Side-chain substitutions in a nanobody directed at a MerR-type protein

The target is an HTH merR-type domain-containing protein from the Terrabacteria group, and the sequence used may represent a single domain of it. The site is a mostly helical surface with a few loop residues, and the binder is a 118-residue nanobody (VHH).

Target sequence: MNISEASQSSGLSIDTLRYYEKMGAIPNIKRNAHGQRDYTELDLQWIYVAKCMRQAGLSMNSLVEYVKLSQEGDTTINRRVKILKSQLDELIIKQNEIQETIELLTHKINHYDQVLQPKTKE

Starting binder sequence: QVQLQESGGGLVQPGGSLRLSCAASGSIFDIIAMGWYRQVPGKERELVATIFDEDMTYFADSARGRFTISRGNAKNTVYLQMNNLKPEDTAVYYCWSTTFLDWLRRTWGQGTQVTVSS

Computed backbone of the complex, before any changes:
């Protein structure tokens, strides 16, 4: 599968796929006889995992670490879970901040609705 | 722990079609990919197709253009539609899955026989 096909299949841009390879978010992609990237099914698995991790908000550095640890095998499972737990904690903090903002805006809108209500005539 | 159950194999004439199904049960939330391998007696298993999500798939050259892979609405069932079957497609077809934390290791089903003969 060439890079255009991998881009279409994964929904990631060609530039993103190159960037992932450059940074180590996926392992290096083997080249065919013409020097073009030749993505295997295993490469697509790495791409899918990277895509999912980025959608979950992992930084590029955390993703690169996760990939490196994954290549070391089962001995790194606890460290990989720790990376995921750290991201979960960060997302929970952001969720709470968003909730506080929603509550603030809700209160302000309700106040303005009361102030802007037409006065009823006696 | 994921358990896989294949169905839909059988005997078909060349040029015919079959639809294989694979139902996953157990800890299915963690599944990231499912697919099909096939094995001819005396040969190693070979990849046929993989599905990651509804828009991301992979096909071996032997399957491309003749086979399609899809996932059911609940994500726990995968279908392999095999068209224009040839005698060389005769094999035991194995469903497999991978999970997020252990995605380099496949869980395998028991297999279903597909026989293409005149």
């Amino acid at each position: 599968m060439n890079i255009s096909e991998a881009s279409q299949s994964s929904g990631l841009s060609i530039d993103t796929l190159r960037y992932y390879e450059k940074m180590g978010a996926i392992p290096n992609i083997k080249r065919n006889a013409h020097g073009q990237r030749d993505y295997t099914e295993l490469d697509l698995q790495w791409i899918y995992v990277a895509k999912c991790m980025r959608q979950a908000g992992l930084s590029m550095n955390s993703l690169v670490e996760y990939v490196k640890l994954s290549q070391e095998g089962d001995t790194t499972i606890n460290r990989r879970v720790k990376i995921l737990k750290s991201q979960l904690d960060e997302l929970i903090i952001k969720q709470n901040e968003i909730q506080e903002t929603i509550e603030l805006l809700t209160h302000k809108i309700n106040h303005y609705d009361q102030v802007l209500q037409p006065k009823t005539k006696e | 722990q994921v358990q896989l159950q294949e169905s839909g194999g059988g005997l078909v004439q060349p040029g015919g079609s079959l639809r294989l199904s694979c139902a996953a049960s157990g800890s299915i939330f963690d599944i990231i990919a499912m697919g099909w391998y096939r094995q001819v007696p005396g040969k190693e298993r070979e990849l046929v197709a993989t599905i990651f999500d509804e828009d991301m798939t992979y096909f071996a050259d032997s399957a491309r253009g003749r086979f399609t892979i899809s996932r059911g609405n609940a994500k726990n069932t995968v279908y392999l539609q095999m068209n224009n079957l040839k005698p060389e497609d005769t094999a035991v077809y194995y469903c497999w899955s991978t999970t997020f934390l252990d995605w380099l290791r496949r869980t395998w089903g028991q297999g279903t026989q597909v026989t293409v003969s005149s």

All structures and binding effects are computed rather than measured, and they may be mistaken. Residues are numbered sequentially along each chain, not by an antibody scheme. Every substitution is in the binder, and each trial is compared with the parent, the best design up to that point.

Trial 1 makes the change F100M+W103P in CDR3, and the predicted hold on the target is tighter. Binder F100 lies against target V49, M53 and L84. Methionine exchanges L84 for C52 and adds a backbone hydrogen bond to target Y66. Proline at 103 keeps the tryptophan's contacts with target W46 and V49 and forms a backbone hydrogen bond to Q45. A smaller, more rigid residue may seat the loop better, but the two effects cannot be separated. Both substitutions are carried forward.

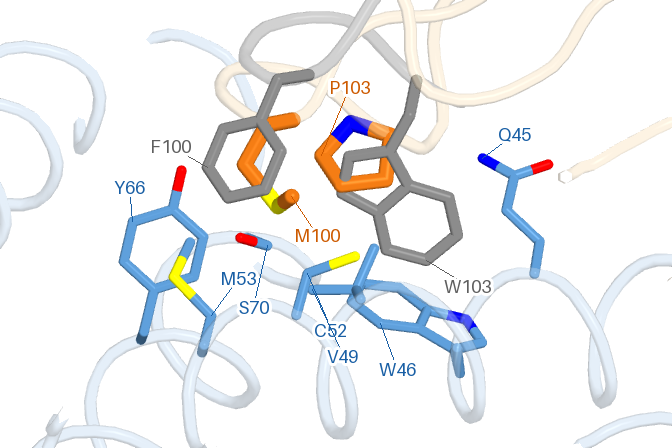
F100M+W103P near target Q45, W46, V49, C52, M53 and Y66, with old side chains in gray, new ones in orange and target residues in blue. In every panel, a dashed line is a polar contact in that particular model; only those that persist from model to model count as bonds in the text.

In trial 2, given M100W, predicted binding rises. Tryptophan retains target V49, C52 and M53 and rests against Y66, while its backbone hydrogen bond moves from target Y66 to R80. Elsewhere, binder T98 gains a hydrogen bond to target Q45, and binder T57 a backbone hydrogen bond to target S9. The broad indole ring probably covers this hydrophobic patch more fully than methionine does. This variant becomes the parent.

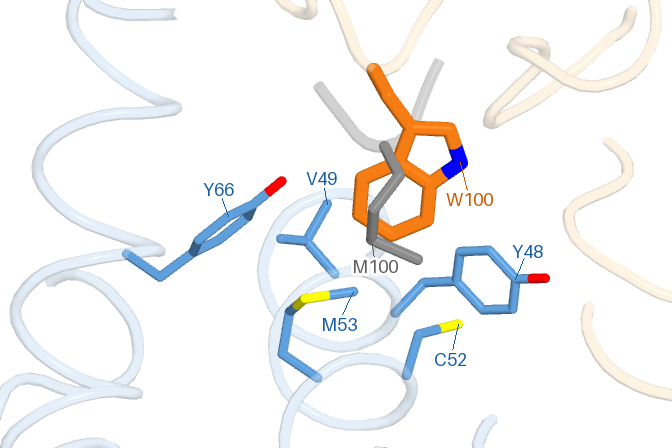
M100W with target Y48, V49, C52, M53 and Y66.

With Y58M+P103I+L104F in trial 3, the binder is expected to bind far less tightly. Methionine at 58 keeps the tyrosine's partners, but positions 103 and 104 leave target S70, Q71 and G73 and meet target L42 instead. Binder W100 also loses its contact with target Y66 and its bond to R80. This suggests a displaced CDR3, although no single substitution can be blamed. The parent is retained.

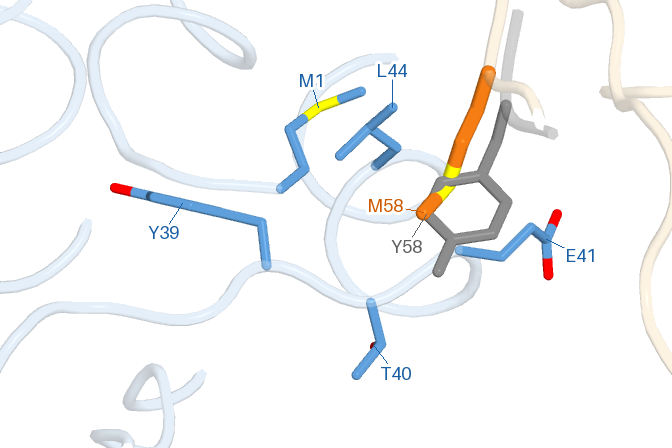
Y58M with target M1, Y39, T40, E41 and L44.

The I32L+R105E variant of trial 4 shows much poorer predicted binding. In CDR1, binder I32 touches target Q45 and Y48, whereas leucine touches Y48 and V49. Neither arginine nor glutamate at 105 has a stable partner, so direct contacts explain little. The charge reversal may be unfavorable near acidic target D74, with which binder R105 pairs in the starting design. The variant is set aside.

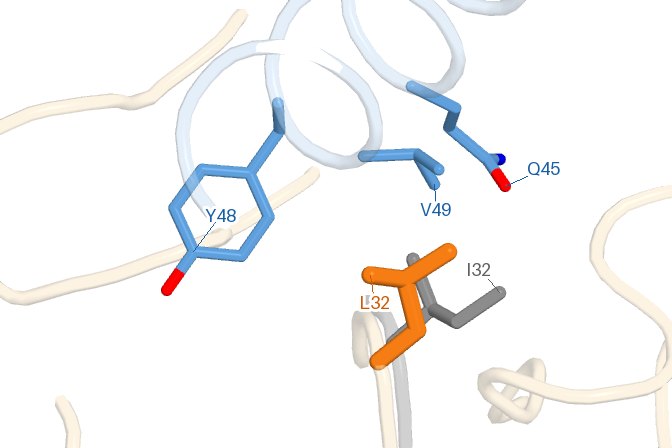
I32L with target Q45, Y48 and V49.

In trial 5, P103L amounts to a downgrade in predicted binding. Leucine preserves the backbone bond to target Q45 and the contact with W46, but gives up S70. Binder W100 again loses target Y66 and R80. Since this substitution stands alone, it suggests that replacing the compact proline ring with a longer side chain disturbs neighboring parts of the loop. Proline stays.

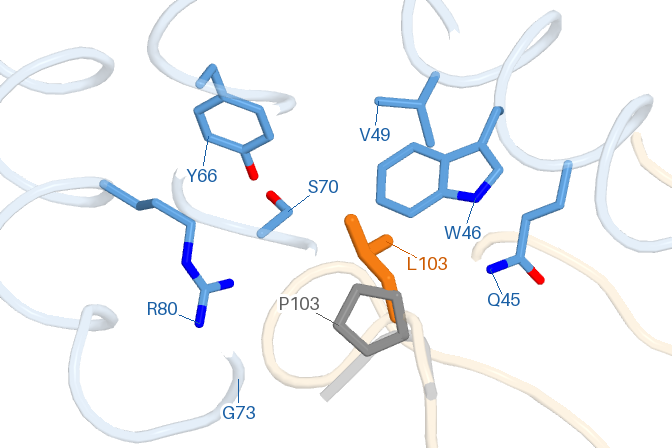
P103L with target Q45, W46, Y66, S70 and R80.

Carrying I32L+D53G+L101V in trial 6, the binder is predicted to bind more readily. Leucine at 32 adds target V49 to the isoleucine's partners, Q45 and Y48. Glycine at 53 largely gives up the aspartate's contact with target Y48. Valine at 101 keeps target I77 and the backbone bond to R80, but no longer presses on charged D74. Binder W100 trades target Y66 for Y48, and binder P103 reaches target G73. Better nonpolar packing around target Y48 and V49 is a plausible cause, though the credit cannot be divided. The presence of I32L here also casts suspicion on R105E in trial 4. All three substitutions enter the parent.

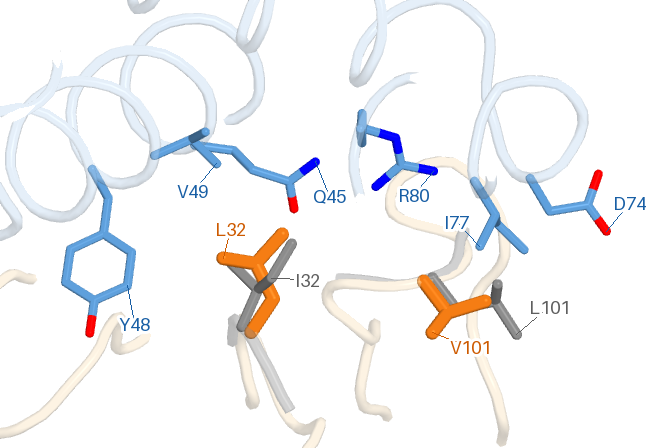
L101V and I32L with target Q45, Y48, V49, D74, I77 and R80.

Trial 7 makes the change D55S, and the modelled hold is neither tighter nor looser. Aspartate and serine both only graze target S9, so the charge at this peripheral CDR2 position appears to matter little. The parent is unchanged.

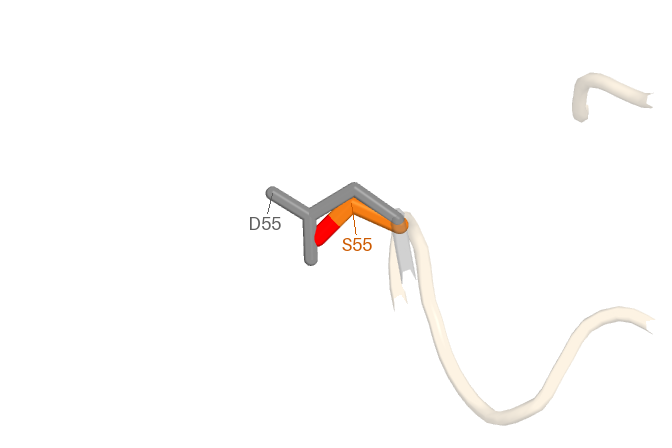
D55S, with no target residue close enough to be drawn.

In trial 8, given V101I, predicted binding stays about level. Like valine, isoleucine sits against target I77 and bonds to target R80 through the backbone. Its extra carbon finds no new partner, and valine is kept.

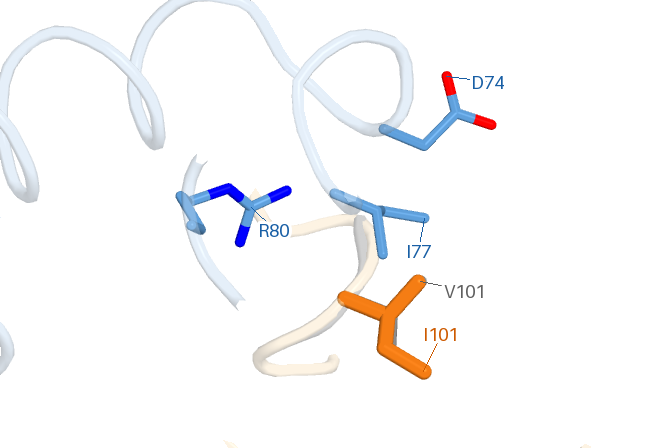
V101I with target D74, I77 and R80.

With G53L in trial 9, the binder is expected to bind far less tightly. Where glycine scarcely reaches target Y48, leucine lies against it and adds a backbone hydrogen bond, and binder E54 gains a salt bridge to target K51. Across the interface, however, binder P103 and L104 both lose target G73. The local gains do not explain the result, but bulk at 53 may tilt the binder at the expense of CDR3. Glycine remains.

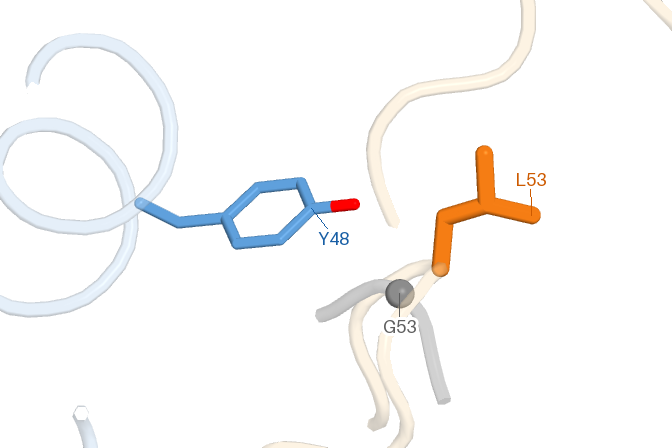
G53L with target Y48.

The L32V+D102N+P103S variant of trial 10 shows much poorer computed binding. Valine at 32 keeps target Y48 but loses Q45 and V49. Serine at 103 keeps the backbone bond to target Q45 but loses W46, S70 and G73, and binder W100 loses its bond to target R80. Asparagine at 102 removes a like-charge pairing with target D74, which now forms a salt bridge with binder R105. That electrostatic relief apparently fails to offset the lost packing, and the parent stands.

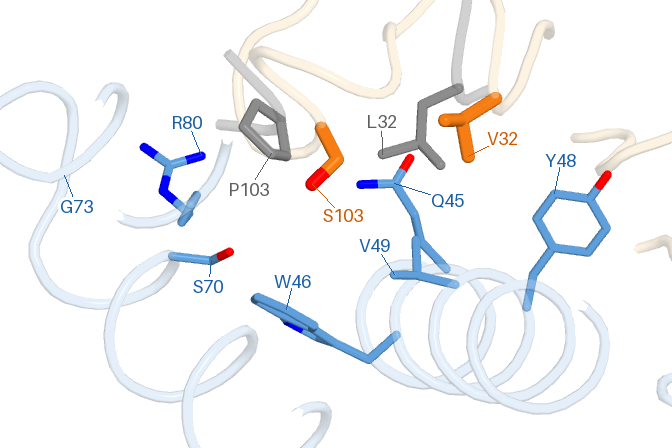
P103S and L32V with target Q45, W46, Y48, V49, S70 and G73.

In trial 11, T50S can be regarded as neutral for predicted binding. Both residues touch target E41 and form a hydrogen bond with it, which suggests that the shared hydroxyl matters more than the threonine methyl group. The substitution is not adopted.

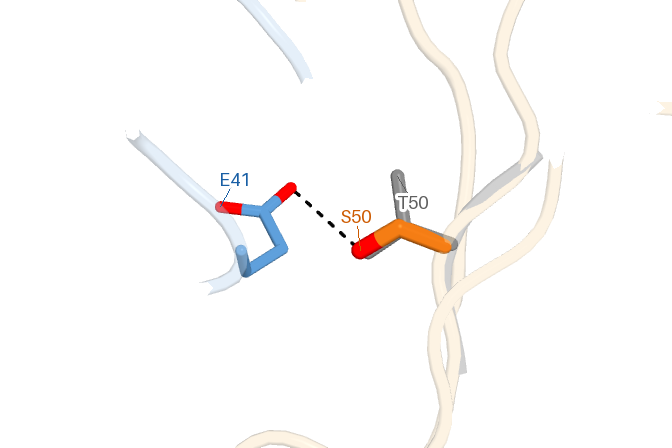
T50S with target E41.

Carrying D55G+Y58F+P103M in trial 12, the binder is predicted to bind less readily. Glycine at 55 loses a marginal contact with target S9, and phenylalanine at 58 keeps target M1, T40, E41 and L44. Methionine at 103 retains target Q45, W46 and S70 but exchanges G73 for V49, while binder T98 loses its hydrogen bond to target Q45. A poor fit of long side chains at 103 would agree with trial 5, although the other substitutions may contribute. None is carried forward.

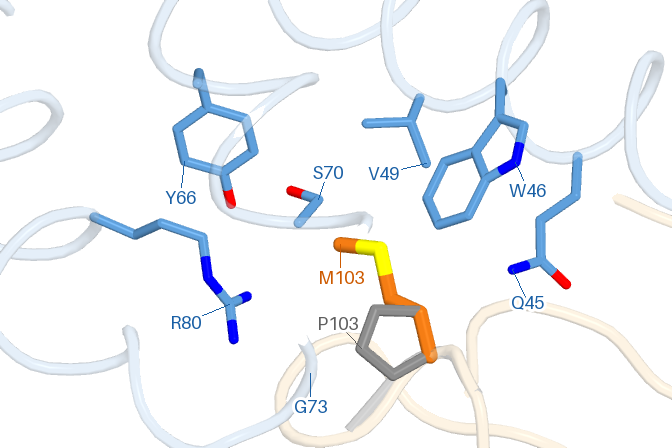
P103M with target Q45, W46, V49, S70 and G73.

Trial 13 makes the change P103T, and the predicted hold is about the same. Threonine keeps the backbone bond to target Q45 and the contacts with W46 and S70. It loses target G73 but adds a hydrogen bond to the backbone of S70. A compact, branched side chain therefore seems able to stand in for the ring. The parent keeps proline.

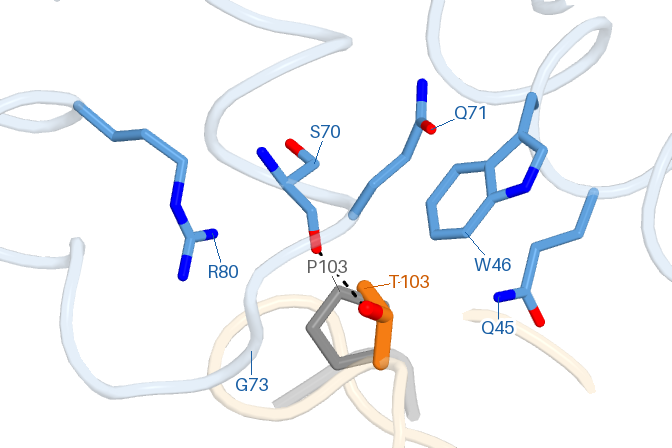
P103T with target Q45, W46, S70 and G73.

In trial 14, given V101A+L104F, predicted binding drops sharply. Position 101 loses its hold on target I77 and R80, and phenylalanine at 104 keeps target W46 but shifts from G73 to L42, as in trial 3. The hydrogen bonds from binder T98 to target Q45 and from binder W100 to target R80 also disappear. Either the smaller residue at 101 or the larger one at 104 could be unseating the loop. The pair is discarded.

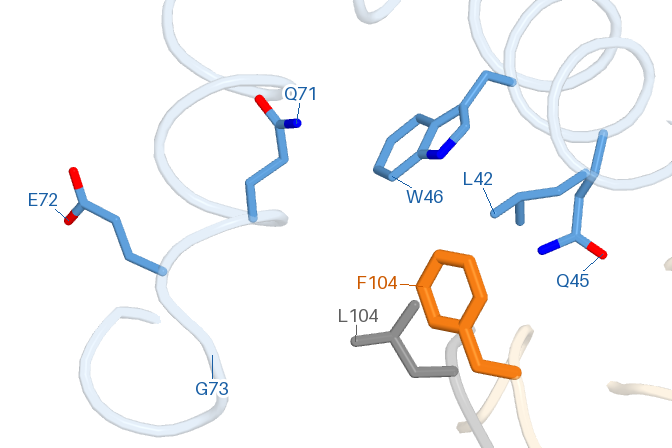
L104F with target L42, Q45, W46 and G73.

With T57S+Y58F+P103G in trial 15, the binder is expected to bind far less tightly. Positions 57 and 58 keep their partners, but glycine at 103 loses target W46, S70 and G73, leaving only the backbone bond to Q45. Binder W100 and V101 both lose their bonds to target R80, and binder T98 its bond to target Q45. Lost packing and added flexibility at 103 are the likeliest explanation, though not an isolated one. The parent is retained.

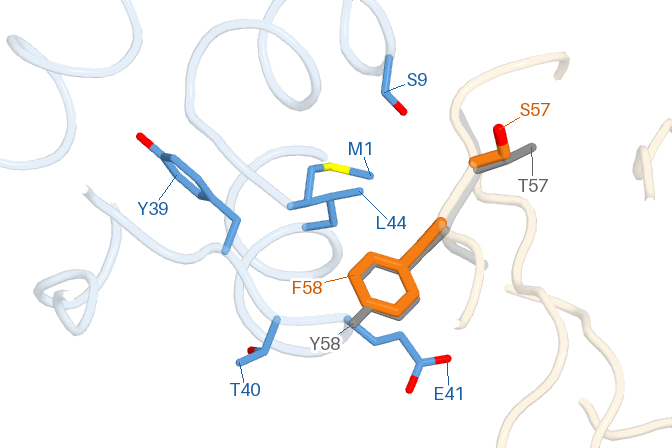
Y58F and T57S with target M1, S9, T40, E41 and L44.

The V101A variant of trial 16 shows essentially unchanged predicted binding. On its own, alanine maintains the valine's contact with target I77 and its backbone bond to R80. The large loss in trial 14 thus points to L104F, either alone or in combination with the alanine. Valine is kept.

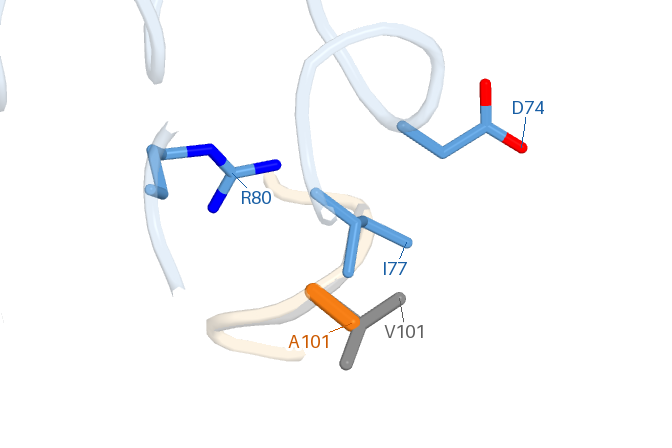
V101A with target D74, I77 and R80.

The best design overall is that of trial 6, which differs from the start by I32L+D53G+F100W+L101V+W103P. It is predicted to bind far better than the starting design, and its interface is modelled with confidence.

Final binder sequence: QVQLQESGGGLVQPGGSLRLSCAASGSIFDILAMGWYRQVPGKERELVATIFGEDMTYFADSARGRFTISRGNAKNTVYLQMNNLKPEDTAVYYCWSTTWVDPLRRTWGQGTQVTVSS

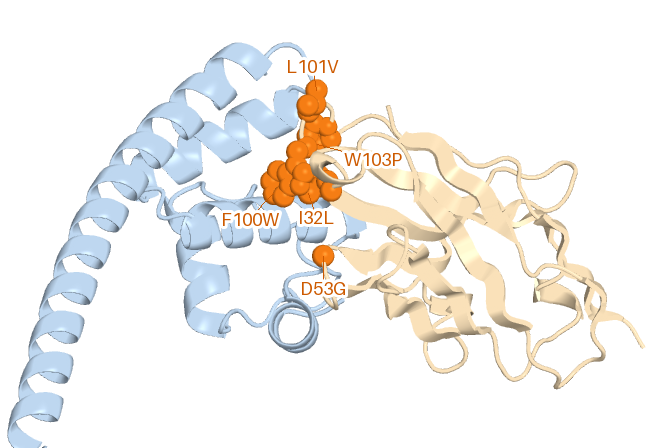
The whole final complex, with the target in pale blue, the binder in pale orange and side chains that differ from the start as orange spheres.

The predictions favor a binder that covers the target's hydrophobic patch at Y48, V49, C52 and M53 while keeping CDR3 seated against target W46, S70, G73 and R80. Tryptophan is preferred at binder position 100, accompanied in the best design by leucine at 32 and glycine at 53. Position 103 suits a compact residue that still packs, either proline or threonine, and leucine is the better-supported choice at 104. Position 101 accepts alanine, valine or isoleucine, probably because its bond to target R80 uses the backbone.

The rest of the modelled interface rests on binder F52, M56 and Y58, which place aromatic or nonpolar side chains around target L44, and on a set of polar links. Target E41 meets a hydroxyl at binder position 50, from threonine or serine, and forms a salt bridge with binder R106. Binder T98 and R64 pair with target Q45 and E5, respectively, although neither they nor R106 are tested by substitution. The predictions disfavor leucine at binder positions 53 and 103. On the weaker evidence of combined substitutions, they also disfavor glycine, serine, isoleucine or methionine at 103, phenylalanine at 104 and glutamate at 105. In general, they favor preserving the seating of CDR3 and its hydrogen bonds to target Q45 and R80 over gaining a new local contact.